The target is a GAF domain protein from Pacificibacter marinus.

Target sequence: MFEVNDPDVVALVGAVRDAVQSSGVVVWVSKPGGLHIVAHSGKPVQRPLDRVLQPRHTIGHLVTDMDRMLVCDDTLSHPLLAKSGAVREMGIMAYIGVPFHVGQAAVGGISAVHQHARRWDEADITCVKEAARRLSDLAQKALG

Starting binder sequence: SEDEKELKELLKKIEKGAKKNLSSEEKIEIAMAAYVILSWYKDVLSKKQLKKLKKAVKKLLSKTNDAWYIKFYKKVLKRIKELE

Computed backbone of the complex, before any changes:
Amino acid sequence: MFEVNDPDVVALVGAVRDAVQSSGVVVWVSKPGGLHIVAHSGKPVQRPLDRVLQPRHTIGHLVTDMDRMLVCDDTLSHPLLAKSGAVREMGIMAYIGVPFHVGQAAVGGISAVHQHARRWDEADITCVKEAARRLSDLAQKALG
Amino acid sequence: SEDEKELKELLKKIEKGAKKNLSSEEKIEIAMAAYVILSWYKDVLSKKQLKKLKKAVKKLLSKTNDAWYIKFYKKVLKRIKELE
Repeated sequence: MFEVNDPDVVALVGAVRDAVQSSGVVVWVSKPGGLHIVAHSGKPVQRPLDRVLQPRHTIGHLVTDMDRMLVCDDTLSHPLLAKSGAVREMGIMAYIGVPFHVGQAAVGGISAVHQHARRWDEADITCVKEAARRLSDLAQKALG
Repeated sequence: SEDEKELKELLKKIEKGAKKNLSSEEKIEIAMAAYVILSWYKDVLSKKQLKKLKKAVKKLLSKTNDAWYIKFYKKVLKRIKELE
């Protein structure tokens, strides 16, 4: 899969964060027992990217394991997300997450995160979805 | 514990949801609740609660003709069998 801080992936997270104007953008891959952040721009990520985050402390694991986009304007109002460590401890108050695939398997994802509740418009959502498609293409090429 | 209380609440929600017609938003919320039980709360999930979850998920699966929910709930049932 991607190496941590792959230049193409790093450029993509920066471009998405700039386009969406979010507090942060994160790309992860799924690993046994959790998810592994391979690139980020902005907040709240601040720790070593080589460790696997546990499902209870990330929203991204939900996105990948359910293989379904998640758009939330206000995580504190969401009955399940409000209880996540990402919300309670990292202060993620708004979230878009989109999985990316190798074949039909969701193998990771990209998220835009914000430290305040906000409305995600269609351009924001489209931007993150297109970035996920690009990540799928990059992931498939890395296997070829 | 707090985890046991959250688990009981989520399971109750899923059981009630299996018995009624659900909006599109409610369908996703119920699917997410099932996922969260098996991922966040599996360490406090009793065999009795696992049986209740299995019964409710079988009913949810029988009520849907949407390909995504069929695939998802079949995966949930497989995971439940692994925990039995």

All structures and outcomes here are computed predictions, untested by experiment.

## Trial 1: E6D and A33R

The starting binder is our template. Its Glu6 forms a salt bridge with target Lys83, and its Ala33 grazes target Leu80. What happens with E6D and A33R?

The variant underperforms in silico. Asp6 keeps the bridge and Arg33 only brushes target Pro79 and Leu80, while binder Leu10 loses Leu80. A charge may sit poorly by that nonpolar patch, though either mutation could be responsible.

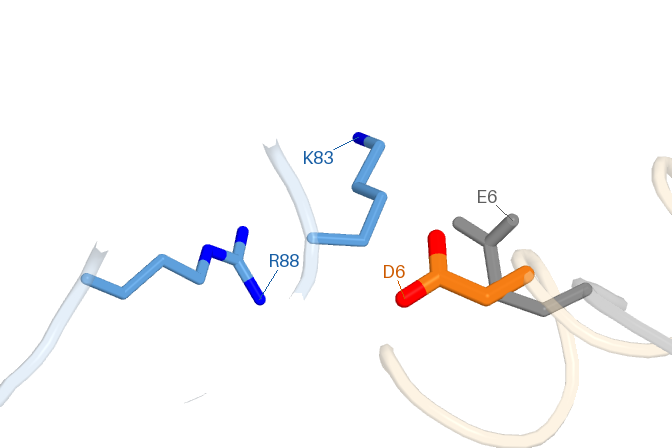
E6D beside target Lys83 and Arg88, with the old side chain gray, the new one orange and target residues blue. Here and below, any dashes link polar atoms that lie close in one sampled model; the text counts only contacts that most of the models share.

## Trial 2: E2Q and F72L

Binder Glu2 has no stable partner, while Phe72 rests on target Met66. How do E2Q and F72L fare?

They are inferior by the score. Gln2 stays free and Leu72 still meets Met66, but contacts shift elsewhere: binder Glu6 moves its salt bridge to target Arg88, and binder Met32 loses target His78. The smaller leucine may let the interface settle differently.

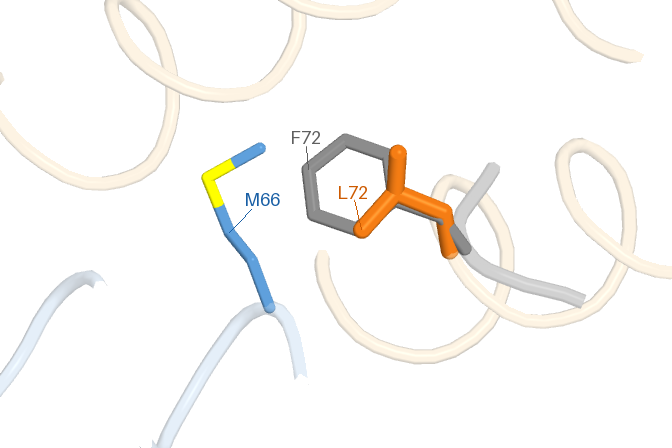
F72L next to target Met66.

## Trial 3: E6P and E29K

What if E6P replaces the glutamate paired with target Lys83, and E29K reverses a charge that skims target Leu80?

Predicted affinity falls sharply. Pro6 makes no lasting contact, and Lys29 remains peripheral. Proline removes the salt bridge and, lacking a backbone NH, probably strains the binder's first helix too.

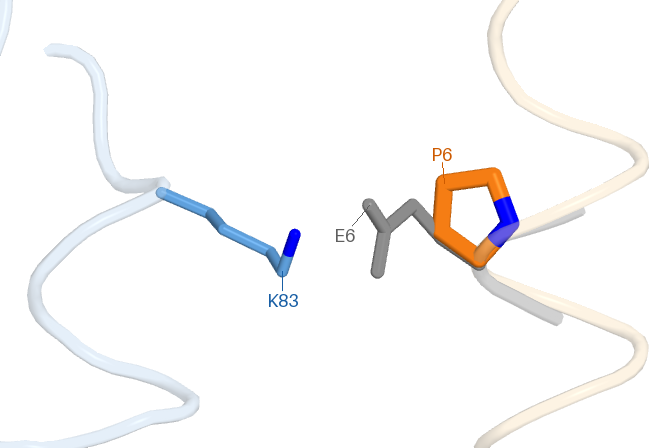
E6P beside target Lys83.

## Trial 4: M32L and W68Y

Binder Met32 nestles among target Leu62, Met66, His78 and Leu80. Binder Trp68 lies against target Met66 and Arg68 and hydrogen-bonds to the Met66 backbone. What do M32L and W68Y do?

Together they underperform badly in silico. Leu32 misses His78, and Tyr68 keeps only the hydrogen bond. Lost packing at either site could explain it, so even conservative mutations deserve scrutiny.

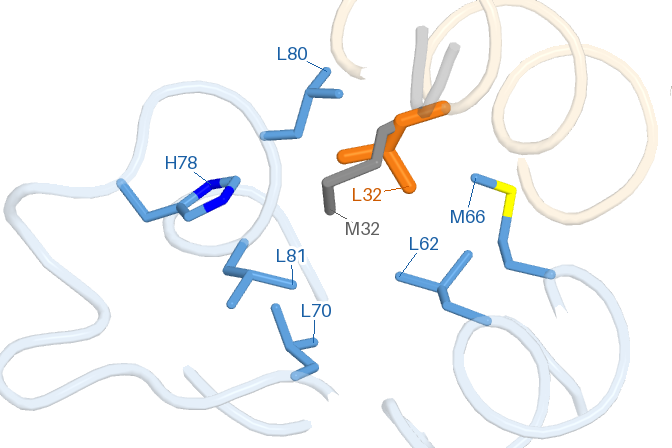
M32L among target Leu62, Met66, His78 and Leu80.

## Trial 5: A31Q and F72L

Binder Ala31 just reaches target Met66, which Phe72 also contacts. Where do A31Q and F72L take us?

To a design far inferior by the score. Both positions keep their contacts, but among other shifts, binder Tyr35 loses target Leu62 and its hydrogen bond to Asp65. F72L did less harm with a different partner, hinting that position 31 dislikes a larger polar group.

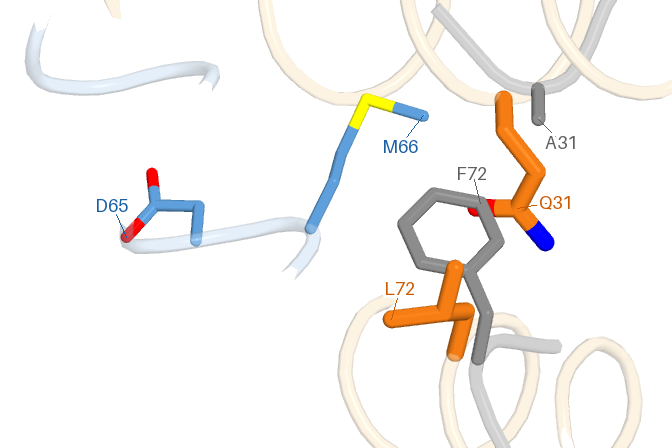
F72L and A31Q near target Asp65 and Met66.

## Trial 6: I28T and A31N

Binder Ile28 leans on target Arg68, and Ala31 borders target Met66. What follows from making both polar, with I28T and A31N?

The pair is expected to reduce affinity greatly. The binder can no longer be placed reliably, so there are no new contacts to interpret. Both new residues are weaker helix formers, which may contribute.

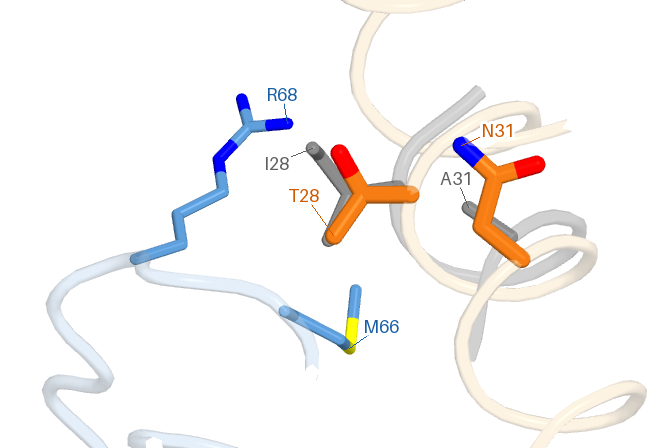
I28T and A31N with target Met66 and Arg68.

## Trial 7: E29F and Y35V

Binder Glu29 hardly meets target Leu80, while Tyr35 contacts target Leu62, Asp65 and Met66 and hydrogen-bonds to Asp65. How would you rate E29F with Y35V?

This variant outperforms the template in silico and replaces it. Phe29 covers target Pro79 and Leu80, while Val35 retains Leu62 and Asp65 without the hydrogen bond. Burying that nonpolar patch under a ring plausibly helps, though the two effects cannot be separated.

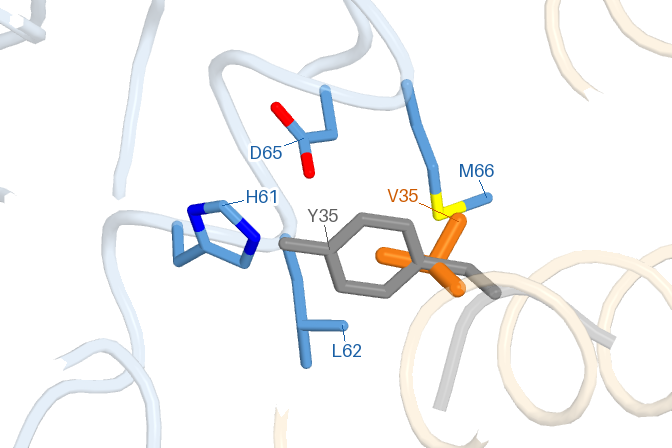
Y35V beside target His61, Leu62, Asp65 and Met66.

## Trial 8: E2Y and M32Y

In the new template, Glu2 is still unengaged and Met32 touches target Met66, Leu70, His78 and Leu80. What comes of two tyrosines, E2Y and M32Y?

The result is far inferior by the score. Tyr2 gains packing and a hydrogen bond with target Arg88. Tyr32 trades Leu70 and His78 for target Leu62, and binder Trp68 loses its hydrogen bond. A rigid ring may not fit where methionine bends.

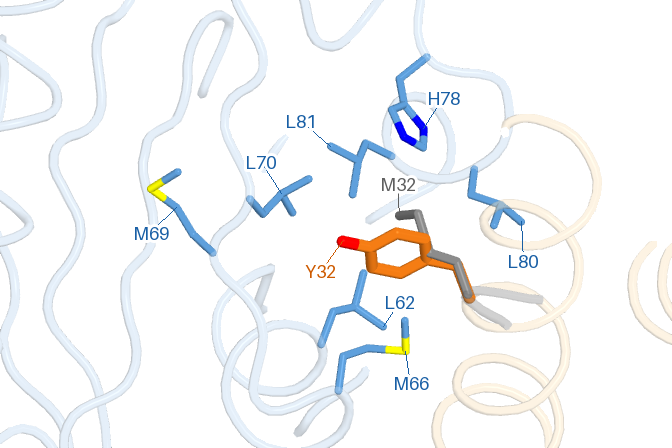
M32Y among target Leu62, Met66, Leu70, His78 and Leu80.

## Trial 9: M32H and K75S

Suppose M32H puts a smaller ring in that same pocket, and K75S shortens a lysine that hydrogen-bonds to the backbone of target Asp65. Which way does the prediction move?

Toward reduced affinity. His32 holds target Met66 and Leu70 but misses His78 and Leu80, and Ser75 finds no steady partner. Either loss could account for it.

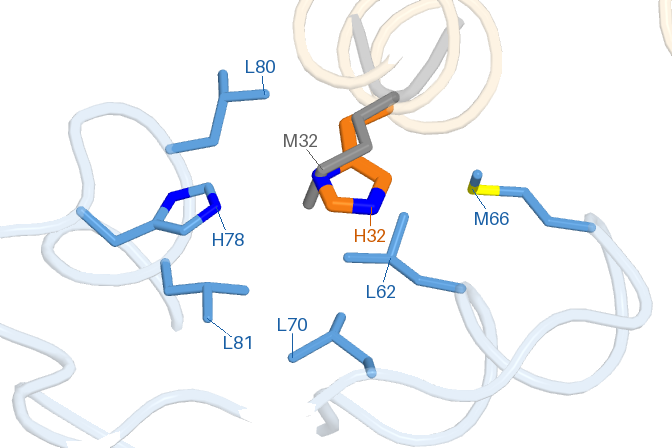
M32H with target Met66, Leu70, His78 and Leu80.

## Trial 10: E6D and V35Y

Binder Glu6 pairs with target Lys83, and Val35 sits against target Leu62 and Asp65. What if E6D shortens the acid while V35Y restores the tyrosine?

The design underperforms in silico. Yet Asp6 keeps the bridge, and Tyr35 packs more broadly and hydrogen-bonds to target His61 and Asp65. The contacts do not explain this result, although E6D has now featured in two setbacks.

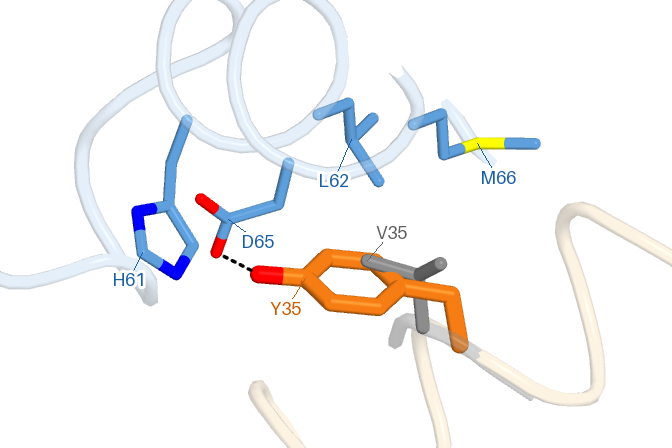
V35Y near target His61, Leu62, Asp65 and Met66.

## Trial 11: M32L and Y41F

Binder Met32 reaches across its pocket to target His78, while Tyr41 only brushes target Arg56. How does M32L do alongside Y41F?

It is inferior by the score. Phe41 stays marginal, and Leu32 gains target Leu62 but loses Leu70 and His78. The binder's Glu6 salt bridge and Trp68 hydrogen bond also vanish, perhaps because branched leucine seats the binder differently.

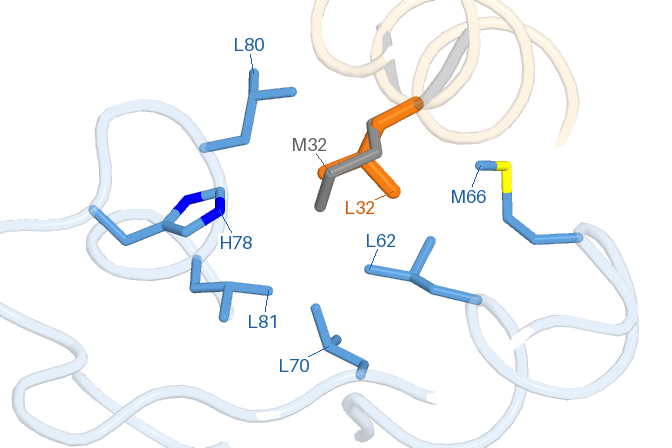
M32L amid target Leu62, Met66, Leu70, His78 and Leu80.

## Trial 12: W40Q and F72W

Binder Trp40 spans target Pro55, Arg56, Lys83 and Ser84, and Phe72 meets target Met66. What is the net effect of W40Q and F72W?

Affinity is expected to drop. Gln40 hydrogen-bonds to Pro55 and Arg56 but gives up Lys83 and Ser84, while Trp72 adds target Asp65. A broad ring at position 40 may be needed to bridge those target loops.

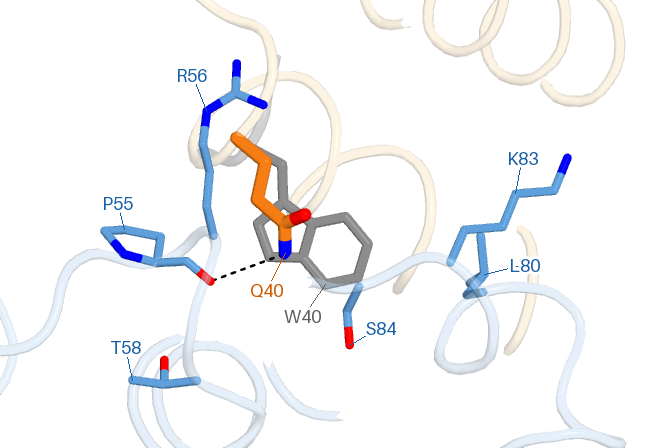
W40Q beside target Pro55, Arg56, Lys83 and Ser84.

## Trial 13: E2F and A33L

Binder Glu2 holds nothing, and Ala33 lies at the edge of target Leu80. What does the added hydrophobic bulk of E2F and A33L do?

The score is essentially unchanged, and the template stays. Phe2 finds no partner, while Leu33 settles on Leu80. That contact may add little because binder Phe29 already covers the spot.

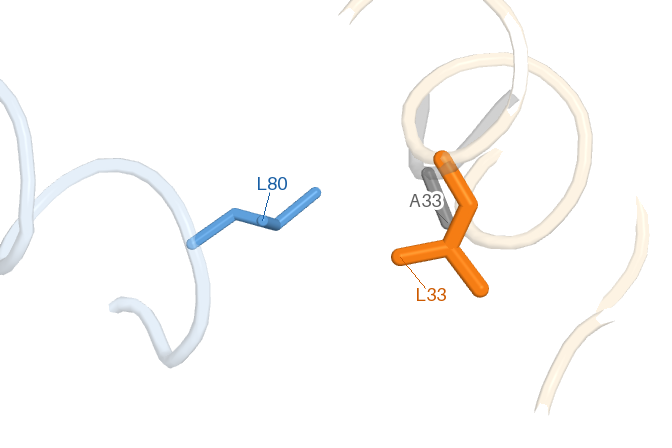
A33L next to target Leu80.

## Trial 14: V36I and W68Y

Binder Val36 scarcely reaches target Leu62, and Trp68 contacts target Met66 and Arg68, with a hydrogen bond to the Met66 backbone. What do you expect from V36I with W68Y?

The pair is expected to enhance affinity, and this design becomes the template. Ile36 engages both target Leu62 and Leu80, its extra carbon probably filling a gap. Tyr68 loses Arg68 but keeps the Met66 packing and hydrogen bond. Its acceptance here hints that M32L was the greater problem in trial 4.

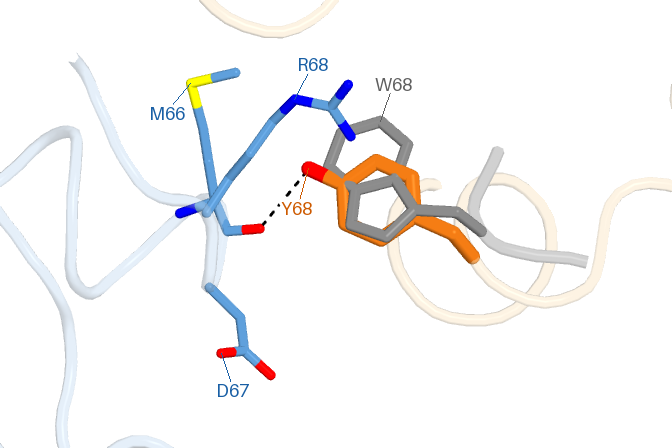
W68Y near target Met66, Asp67 and Arg68.

## Trial 15: M32Q and V35I

Binder Met32 now contacts target Leu62, Met66, His78 and Leu80, and Val35 touches target Leu62 and Asp65. How do M32Q and V35I compare?

They come out about level in silico and are not kept. Gln32 retains only Met66 and Leu80, Ile35 matches valine's contacts, and binder Ile28 and Ala31 close in on Met66. Unbranched glutamine may mimic methionine's shape, or the other changes may compensate.

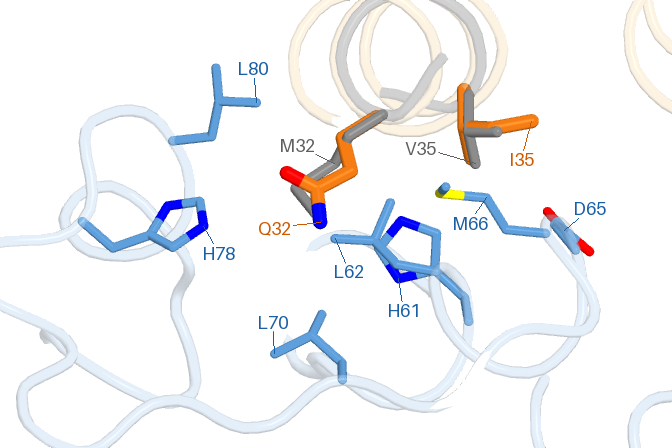
M32Q and V35I with target Leu62, Asp65, Met66, His78 and Leu80.

## Trial 16: E6R and M32L

What happens when E6R reverses the charge facing target Lys83, and M32L alters that same methionine in the pocket?

The variant underperforms in silico. Arg6 exchanges the salt bridge for a hydrogen bond to the backbone of target Pro79, and Leu32 again misses target His78. Charge repulsion and a poorer fit are both plausible causes.

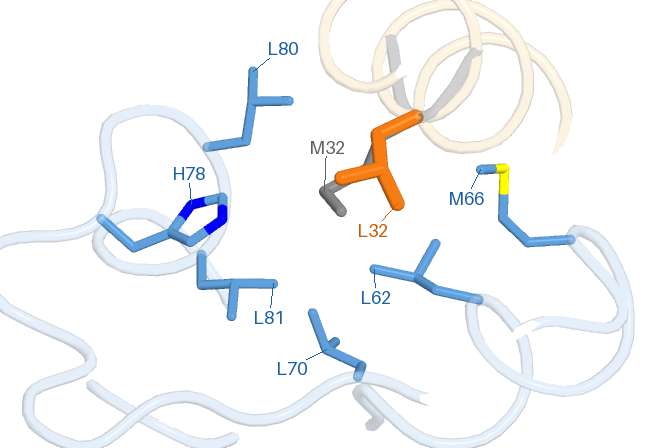
M32L beside target Leu62, Met66, His78 and Leu80.

## Trial 17: V35F and K75E

Binder Val35 rests on target Leu62 and Asp65, and Lys75 donates a hydrogen bond to that aspartate's backbone. What about V35F with K75E?

A large loss of affinity is predicted. Phe35 shifts from Leu62 to target Met66, Glu75 disengages, and binder Met32 loses target His78. Asp65 probably repels the new acid, and the ring may also disturb nearby packing.

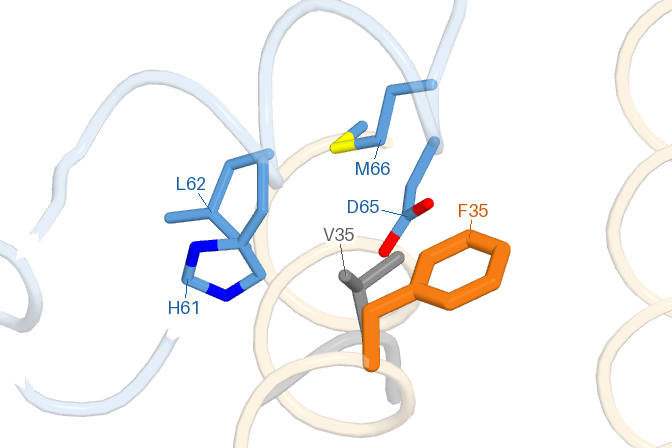
V35F among target His61, Leu62, Asp65 and Met66.

## Trial 18: F29W and I36F

Binder Phe29 covers target Pro79 and Leu80, and Ile36 links target Leu62 and Leu80. What comes of enlarging both, with F29W and I36F?

By the score, the variant is inferior. Trp29 loses Pro79, and Phe36 reaches nothing new. One or both may exceed the size its site accommodates.

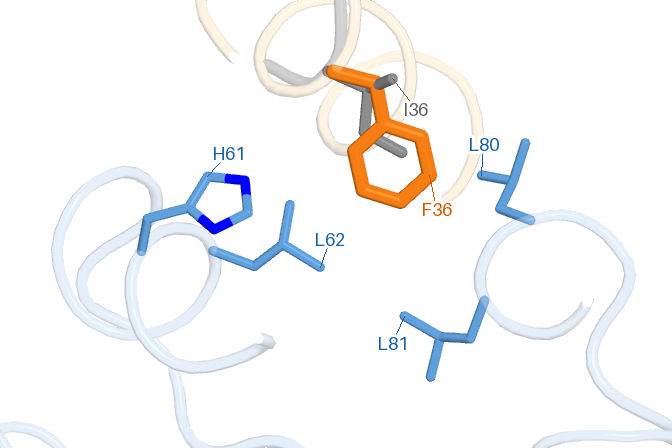
I36F near target His61, Leu62, Leu80 and Leu81.

## What the predictions favor

The best design is the template from trial 14. It carries E29F, Y35V, V36I and W68Y, is far superior to the start by the score, and has a confidently predicted interface.

Final sequence: SEDEKELKELLKKIEKGAKKNLSSEEKIFIAMAAVIILSWYKDVLSKKQLKKLKKAVKKLLSKTNDAYYIKFYKKVLKRIKELE

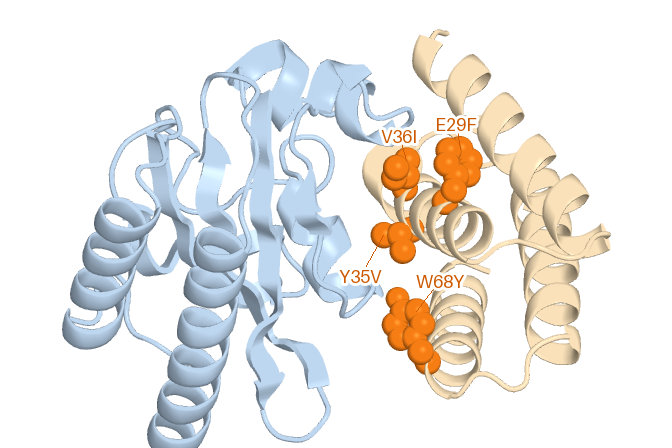
The final complex, with the target pale blue, the binder pale orange and the mutated side chains as orange spheres.

So what does this target want? The predictions favor a binder helix that fits nonpolar side chains against target Leu62, Met66, Pro79 and Leu80. That means phenylalanine at 29, flexible methionine at 32, compact valine or perhaps isoleucine at 35, and isoleucine at 36. At either end, binder Ile28 leans on target Arg68 and the broad ring of binder Trp40 spans two target loops.

Around this core, they favor complementary charges: binder Asp3, Glu6 and Arg79 pair with target Arg56, Lys83 and Asp65, respectively. The binder's aromatic Tyr68 and Phe72 lie on target Met66, and its Tyr68 and Lys75 hydrogen-bond to the target backbone.

Because mutations came in pairs, the cautions are inferences. The predictions disfavor replacing binder Glu6, Trp40 or Lys75, making positions 28 and 31 polar, putting leucine at 72, placing leucine or a ring at 32, and adding aromatic bulk at 35 or 36.